# Reading the interface between a minibinder and an Hsp20 protein

The target is a bacterial Hsp20/alpha crystallin family protein: MAKNLFKVAPDTVAYADGKTHKLIVEFAIPGAPTETIDVKILGDSIHLKAPAKNIEYVAVLALTWPVKPDKGEATYEHGLLRIEVPFKDPMEDAVKVVVKTGAVETKPKISTTGVAPPAVERSNDKAVAGKAV

The starting design is a 66-residue minibinder: GPILTFSILAPANPDGDSPEERRRVRRMERKIRRLADRMNADVVVRVKRFPGVWMYEYFLYRRRRQ

Predicted complex (target, then binder):
């Protein structure tokens, strides 16, 4: 018969590994069977629930900087849950935008009178050209 | 034990923080304290400083009645 589980905050260590650009989080959750460990990583948070025999380990970590949840990894040995998740580097998500001009680099010419709604559609050329208005 | 625990992880910056980062931490803390008030809970805060990360742990305890 299952008992009501006391919720316990696990001992937690977290640090940034600058060489790998990852956030490392380690939860001490001795006694939690691997199959009960529920770890969810969002861009701005990490959530843990891990029922054990008489207690349930629960943790919510809010992150002031973003991570890449789909690149998170978790390993569990000897009662220690280790989570590694890369920081979201803005340059990794950057998309290079091709800069375009509104015209060719030589002088573009829309027929010299431009089809601009007003001055464009002149009829003729000699006088029109001289008047080009 | 505590009835709820929340942690905020922020970059370690001994030379001072950006105002934006301070605002993010303060905003989250306000939400936690409002929740604690609704639950009639006392809040204990512990700060842990690790390489590259400062952790603010908020432990909510039910207030005892005599």
């Amino acid at each position: 018969m299952a008992k009501n589980l006391f919720k316990v905050a696990p001992d937690t260590v977290a640090y940034a590994d600058g060489k790998t650009h990852k956030l490392i989080v380690e939860f001490a959750i001795p006694g939690a069977p691997t199959e009960t460990i529920d770890v969810k990583i969002l861009g701005d948070s990490i959530h843990l629930k891990a029922p054990a025999k008489n207690i349930e380990y629960v943790a919510v970590l809010a992150l002031t900087w973003p991570v890449k949840p789909d690149k998170g990894e978790a390993t569990y040995e000897h009662g220690l849950l280790r989570i590694e998740v890369p920081f979201k580097d803005p340059m990794e998500d950057a998309v290079k935008v091709v800069v375009k001009t509104g015209a060719v680099e030589t002088k573009p010419k829309i027929s010299t009178t431009g089809v601009a709604p007003p001055a464009v559609e002149r009829s003729n050329d000699k006088a029109v050209a001289g008047k080009a208005v | 034990g505590p009835i709820l625990t929340f942690s905020i992880l922020a970059p370690a910056n001994p030379d001072g923080d950006s105002p934006e980062e301070r605002r993010r931490v303060r905003r989250m803390e306000r939400k936690i304290r409002r929740l604690a008030d609704r639950m009639n809970a006392d809040v204990v805060v512990r700060v842990k400083r690790f390489p590259g990360v400062w952790m603010y742990e908020y432990f909510l305890y039910r207030r005892r009645r005599q």

The site centres on two stretches of the target. The binder's first strand pairs with the one running from V60 to W65, while its second and third strands and their connecting loop cover the other, T12 to A16.

All structures and outcomes here come from computation, and none from measurement. Each mutant is compared with the reference, the best design so far, which is initially the starting design.

## The paired strand and its surroundings

What does I8Q do in the binder's first strand? Predicted binding is reduced. I8 only grazes target A62 and T64, and the mutant cannot be placed reliably, so the contacts leave the loss unexplained.

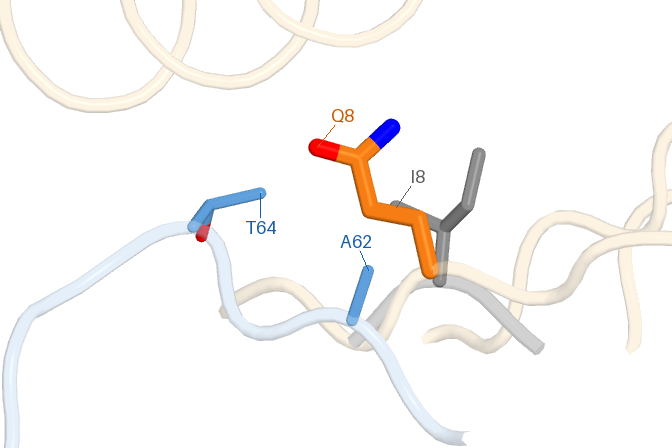
I8Q beside target A62 and T64, with the old side chain gray, the new one orange and target residues blue. Only one of the repeated predictions is pictured each time, with dashes for its possible hydrogen bonds; the discussion ignores those that don't recur across predictions.

How does M28L+V53I fare, changing the helix and third strand? Predicted binding is about unchanged. Leucine rests on target A62 as methionine does, and I53 still covers target A14, Y15 and A16. Position 53 loses target W65 and binder P51 loses target Y15, but these similar hydrophobic side chains seem tolerated together.

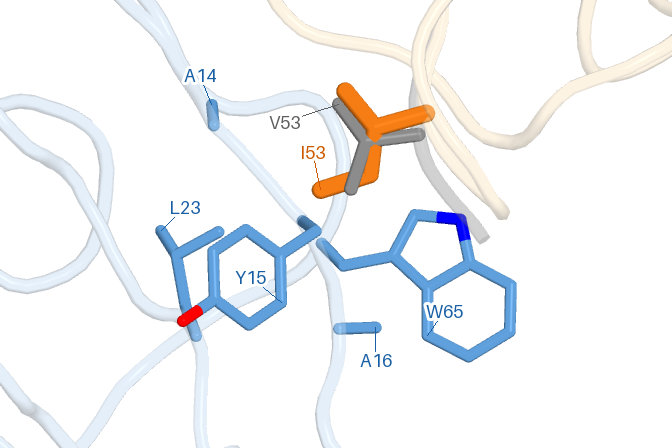
V53I with target A14, Y15, A16, L23 and W65.

Does the extra methyl group of S7T matter? The mutant comes out roughly level in the prediction. Both residues lie against target L61 and form backbone hydrogen bonds with target V60 and A62. That preserved strand pairing probably counts for more than the small contact changes elsewhere.

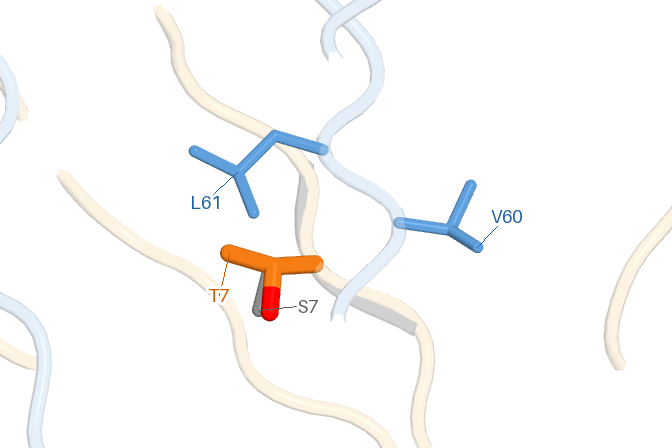
S7T beside target V60 and L61.

What about a larger side chain further along, A10L? It comes out behind in the prediction. Alanine lightly brushes target T64 and W65, and no dependable arrangement emerges with leucine. Crowding is one possible cause.

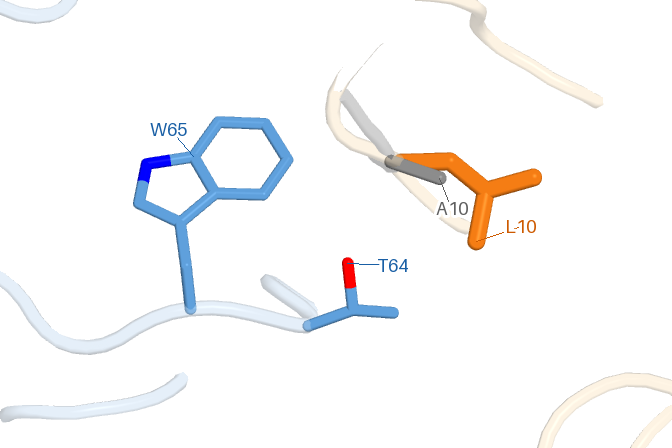
A10L beside target T64 and W65.

What follows from L9T+F59E? Predicted binding is reduced, and the mutant's placement is uncertain. Binder L9 nestles among target A14, L23, L61, L63 and W65, whereas F59 hardly reaches target A9. A smaller, polar threonine plausibly suits that hydrophobic patch less well, though the new charge at 59 may contribute.

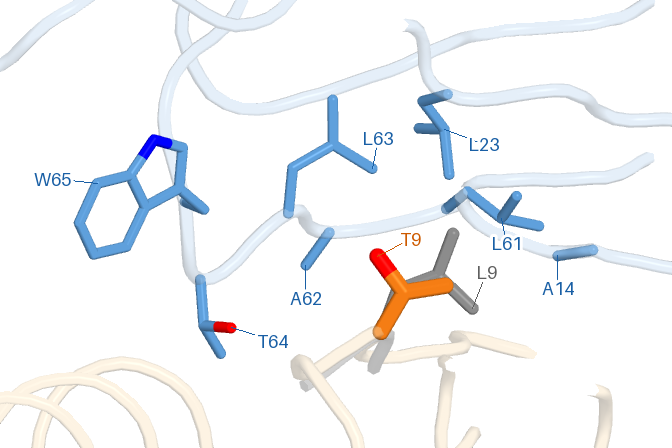
L9T among target A14, L23 and L61 through W65.

And a pair of histidines, L9H+M28H? This mutant falls far behind in the prediction, with no trustworthy bound structure. Polar rings replace both the leucine in the hydrophobic patch and the methionine on target A62. Lost nonpolar packing is a likely cause, but the two effects cannot be separated.

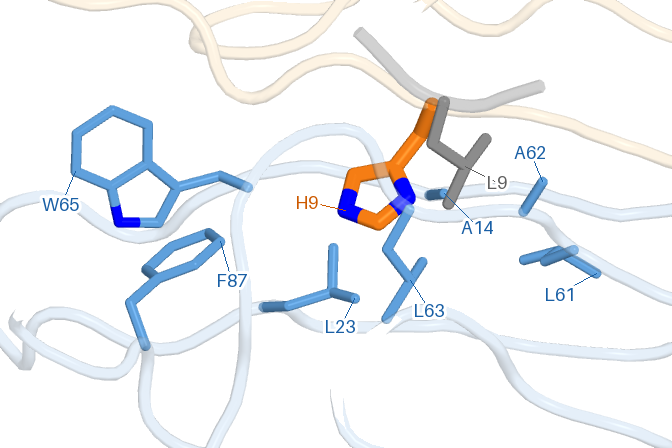
L9H among target A14, L23, L61, A62, L63, W65 and F87.

How does an aromatic ring do in I8W? Predicted binding is reduced, and the complex is again uncertain. Since isoleucine scarcely meets target A62 and T64, its advantage over both glutamine and tryptophan may lie in its branched, strand-favoring shape.

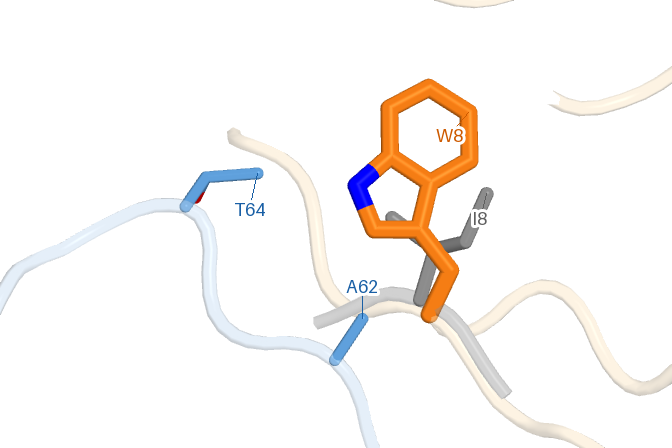
I8W beside target A62 and T64.

What happens on the second strand with K48M+F50D? The mutant comes out behind in the prediction and has no settled placement. In the reference, K48 hydrogen-bonds to the backbone of target T12, and F50 lies across target V13, A14 and Y15. Removing either the hydrogen-bond donor or the ring could account for the loss.

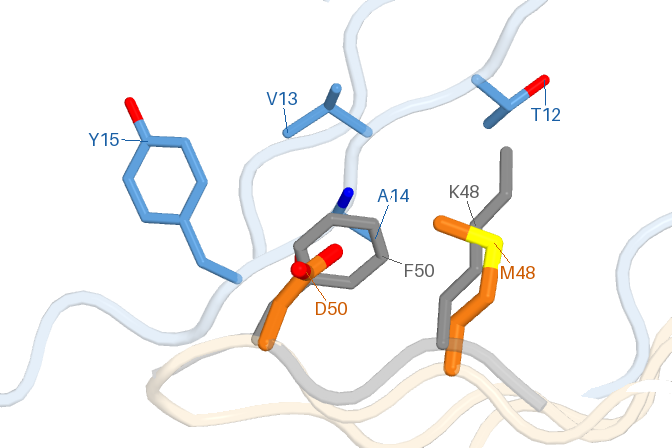
K48M+F50D laid onto the earlier design's pose, beside target T12 through Y15.

## The two ends of the first strand

What does P11W do near the end of the first strand? Predicted binding is essentially unchanged. Proline sits against target W65, whereas tryptophan only skims target T64. The binder shifts, and its V53 also loses target W65, so the large ring seems to add no useful packing.

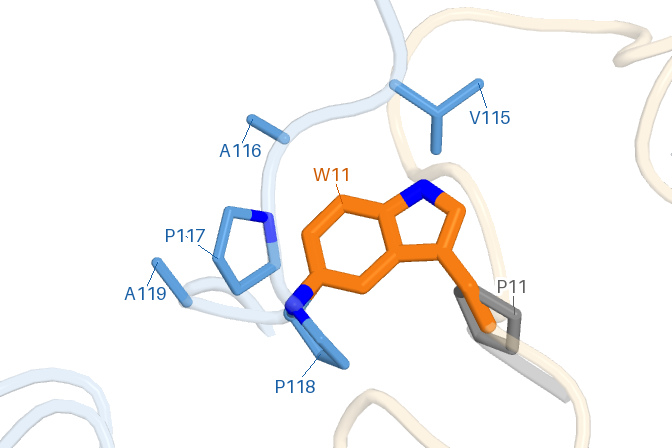
P11W with the old binder laid onto the new pose, showing target V115 through A119.

And lysine at the same position, P11K? It comes out far ahead in the prediction and becomes the reference. Lysine leans on target W65 just as proline does, so the contacts alone do not explain the gain. Its long, positively charged side chain may suit the aromatic ring better.

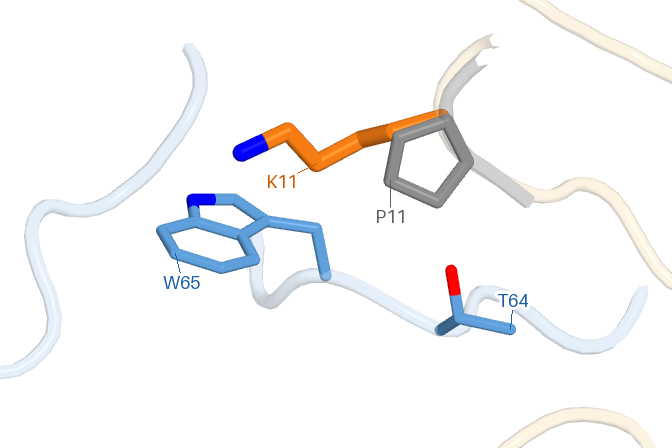
P11K beside target T64 and W65.

Toward the strand's other end, how does F6I fare? Predicted binding is improved, and F6I joins P11K in the reference. Both side chains contact target V60, while binder S7 loses its packing against target L61. No new contact explains the result, although isoleucine's preference for strands may help.

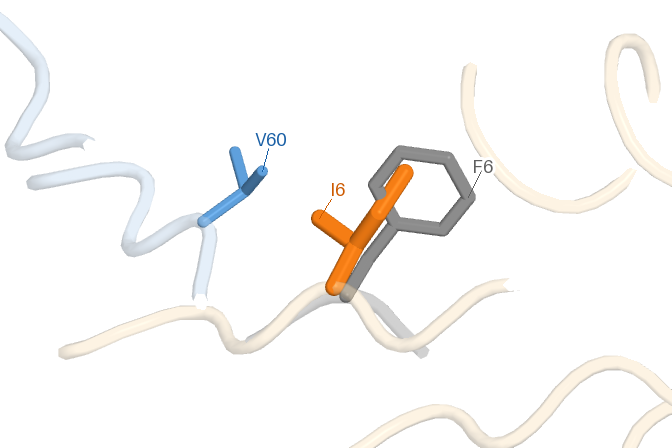
F6I beside target V60.

## The hairpin over target T12 to A16

What comes of removing a third-strand charge with E57Q? The mutant lands behind in the prediction. Glutamate makes marginal contact with target T12, and glutamine holds no lasting contact. So small a difference explains little, and the charge may instead matter within the arginine-rich binder.

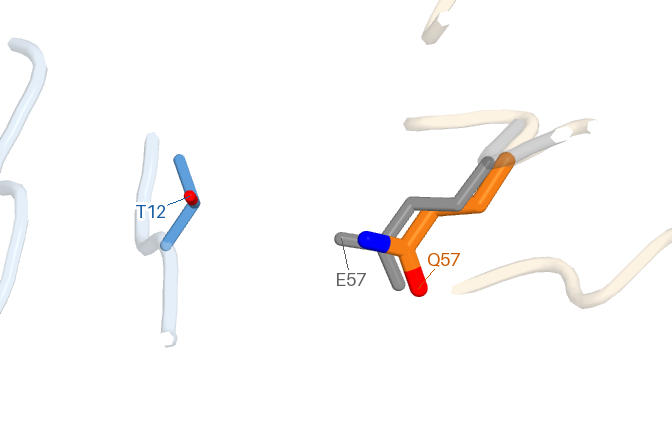
E57Q near target T12.

What does F50T do as a single mutation? Predicted binding is sharply reduced. Threonine keeps target Y15 and hydrogen-bonds to the backbone of target A14, but gives up the ring's packing on target V13 and A14. Binder P51 also loses target Y15. The new bond apparently cannot replace a broad nonpolar surface.

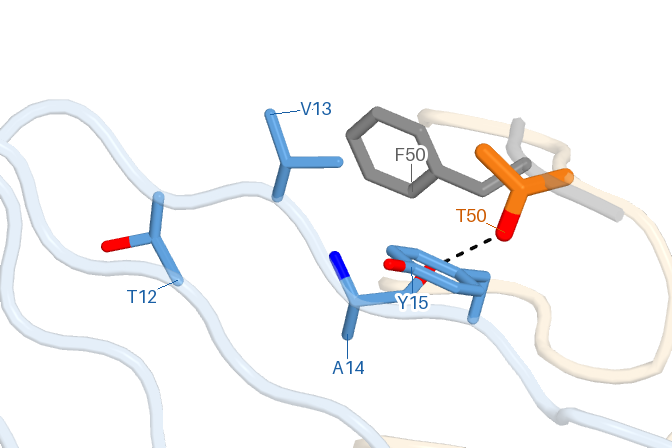
F50T with target T12 through Y15.

How does the hairpin loop respond to G52F? The mutant comes out far behind in the prediction. Phenylalanine presses on target A16, which glycine hardly reaches, but the binder shifts. The turn may need backbone angles that glycine adopts most easily.

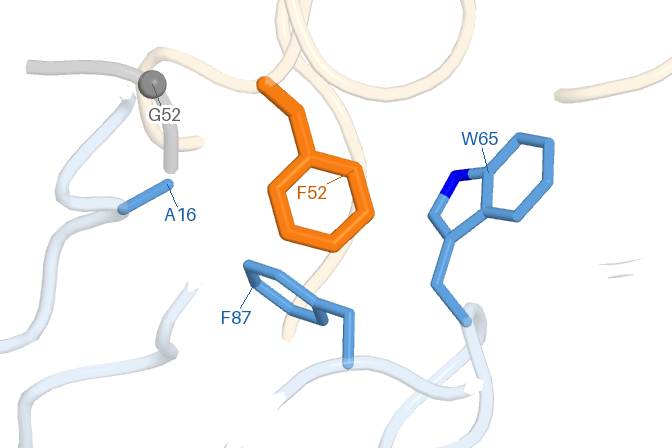
G52F with target A16, W65 and F87.

What about a bigger ring, F50W? Predicted binding is greatly reduced. Tryptophan covers target T12, V13 and A14 but leaves Y15. Binder P51 loses target Y15 too, and binder M55 loses target A14. Taken with F50T, this suggests that phenylalanine's particular fit matters more than bulk.

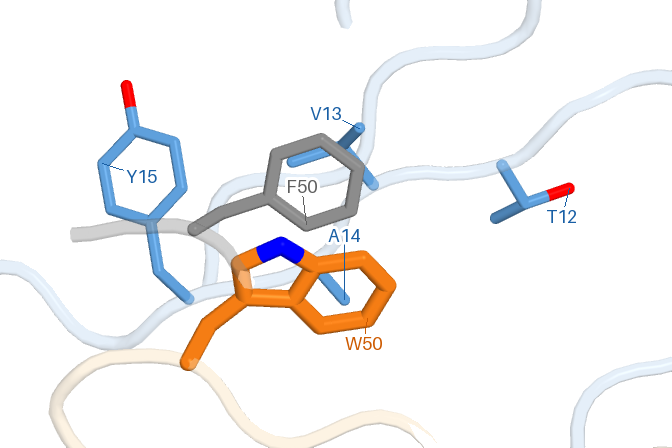
F50W with target T12 through Y15.

## The backbone of the first strand

What happens if K11P restores proline, now alongside I6? The mutant drops far behind in the prediction, even though binder L9 gains contact with target W65. Both residues at 11 touch target W65, but the backbone hydrogen bond that K11 makes to target T64 in this reference disappears. Proline's missing amide hydrogen may be responsible. Tryptophan has that hydrogen and brings no gain, however, so the side chain probably matters too.

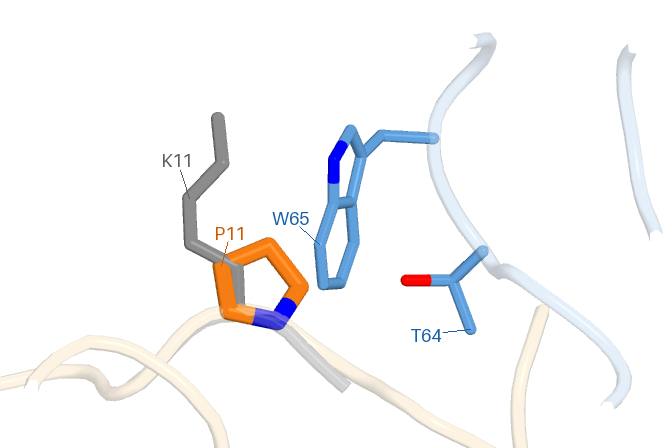
K11P beside target T64 and W65.

How does T5I+S7G turn out? Predicted binding is strongly reduced, with no reliable placement. Binder T5 rests on target A9, and S7 pairs with the backbone of target V60 and A62. Flexible glycine could loosen a pairing that serine and threonine both support, though T5I may share the blame.

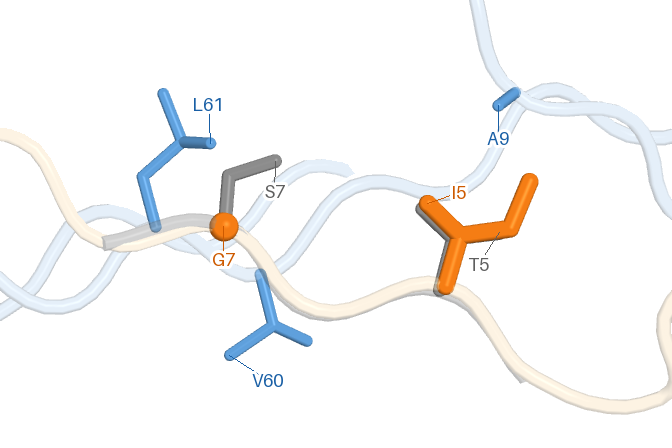
T5I+S7G with target A9, V60 and L61.

## The helix beside target T64

Does shortening an acidic side chain with E21D make a difference? It comes out behind in the prediction. Glutamate lies against target T64 and hydrogen-bonds to it, while aspartate merely brushes target W65. The charge is the same, so reach is the likely issue.

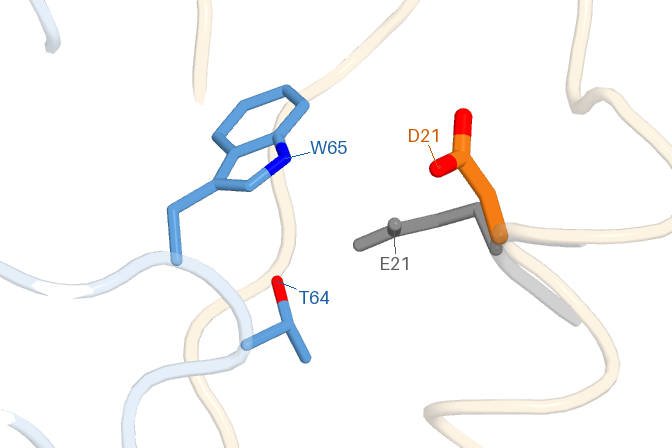
E21D beside target T64 and W65.

What does D17P+M28L do across the helix and its preceding loop? Predicted binding is improved, and both mutations enter the reference. Position 17 has no persistent target contact before or after. M28 sits against target T64, whereas L28 only skims target A62 and T64, and binder R24 gains a hydrogen bond to the backbone of target T64. Proline may stiffen the loop and help seat the helix, but neither mutation is tested alone, so neither can take the credit.

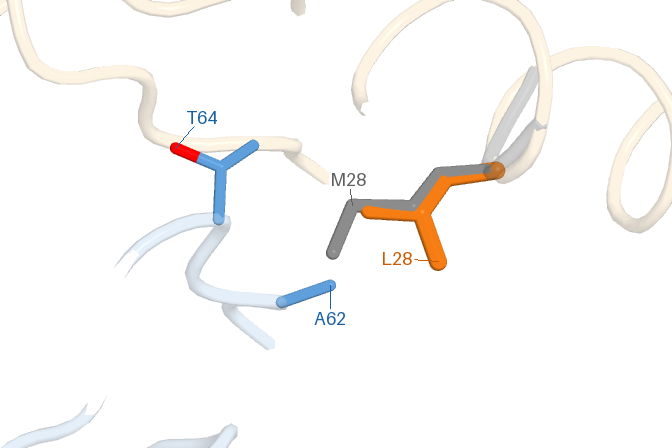
M28L near target A62 and T64, with the old binder laid onto the new pose.

## The whole interface

The best design overall carries F6I+P11K+D17P+M28L. It comes out far ahead of the start in the prediction, with a confidently modelled interface.

Its sequence is: GPILTISILAKANPDGPSPEERRRVRRLERKIRRLADRMNADVVVRVKRFPGVWMYEYFLYRRRRQ

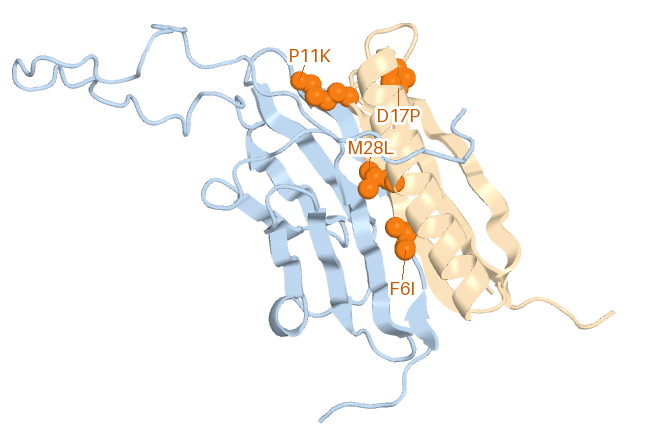
The final complex, with the target pale blue, the binder pale orange and side chains that differ from the start as orange spheres.

The predictions favor a binder strand whose positions 7 and 9 pair with the backbone of target V60, A62 and T64. Serine or threonine serves at 7, and leucine at 9 fills the patch formed by target A14, L23, L61 and L63. Isoleucine is preferred at 6 and 8, alanine at 10, and lysine at 11, where it meets target W65 and F87.

In the hairpin, they favor phenylalanine at 50 across target V13 to Y15, glycine at 52 and glutamate at 57. Binder P51, V53 and M55 add nonpolar packing, and K48 forms a salt bridge with target D11. From the helix, the long polar side chains of E21 and R24 reach target T64.

The predictions argue against extra bulk at binder positions 10 and 52, a smaller or larger residue at 50, proline at 11 and a shorter acid at 21. Polar residues at 9 and glycine at 7 also look worth avoiding, although that evidence comes only from paired mutations.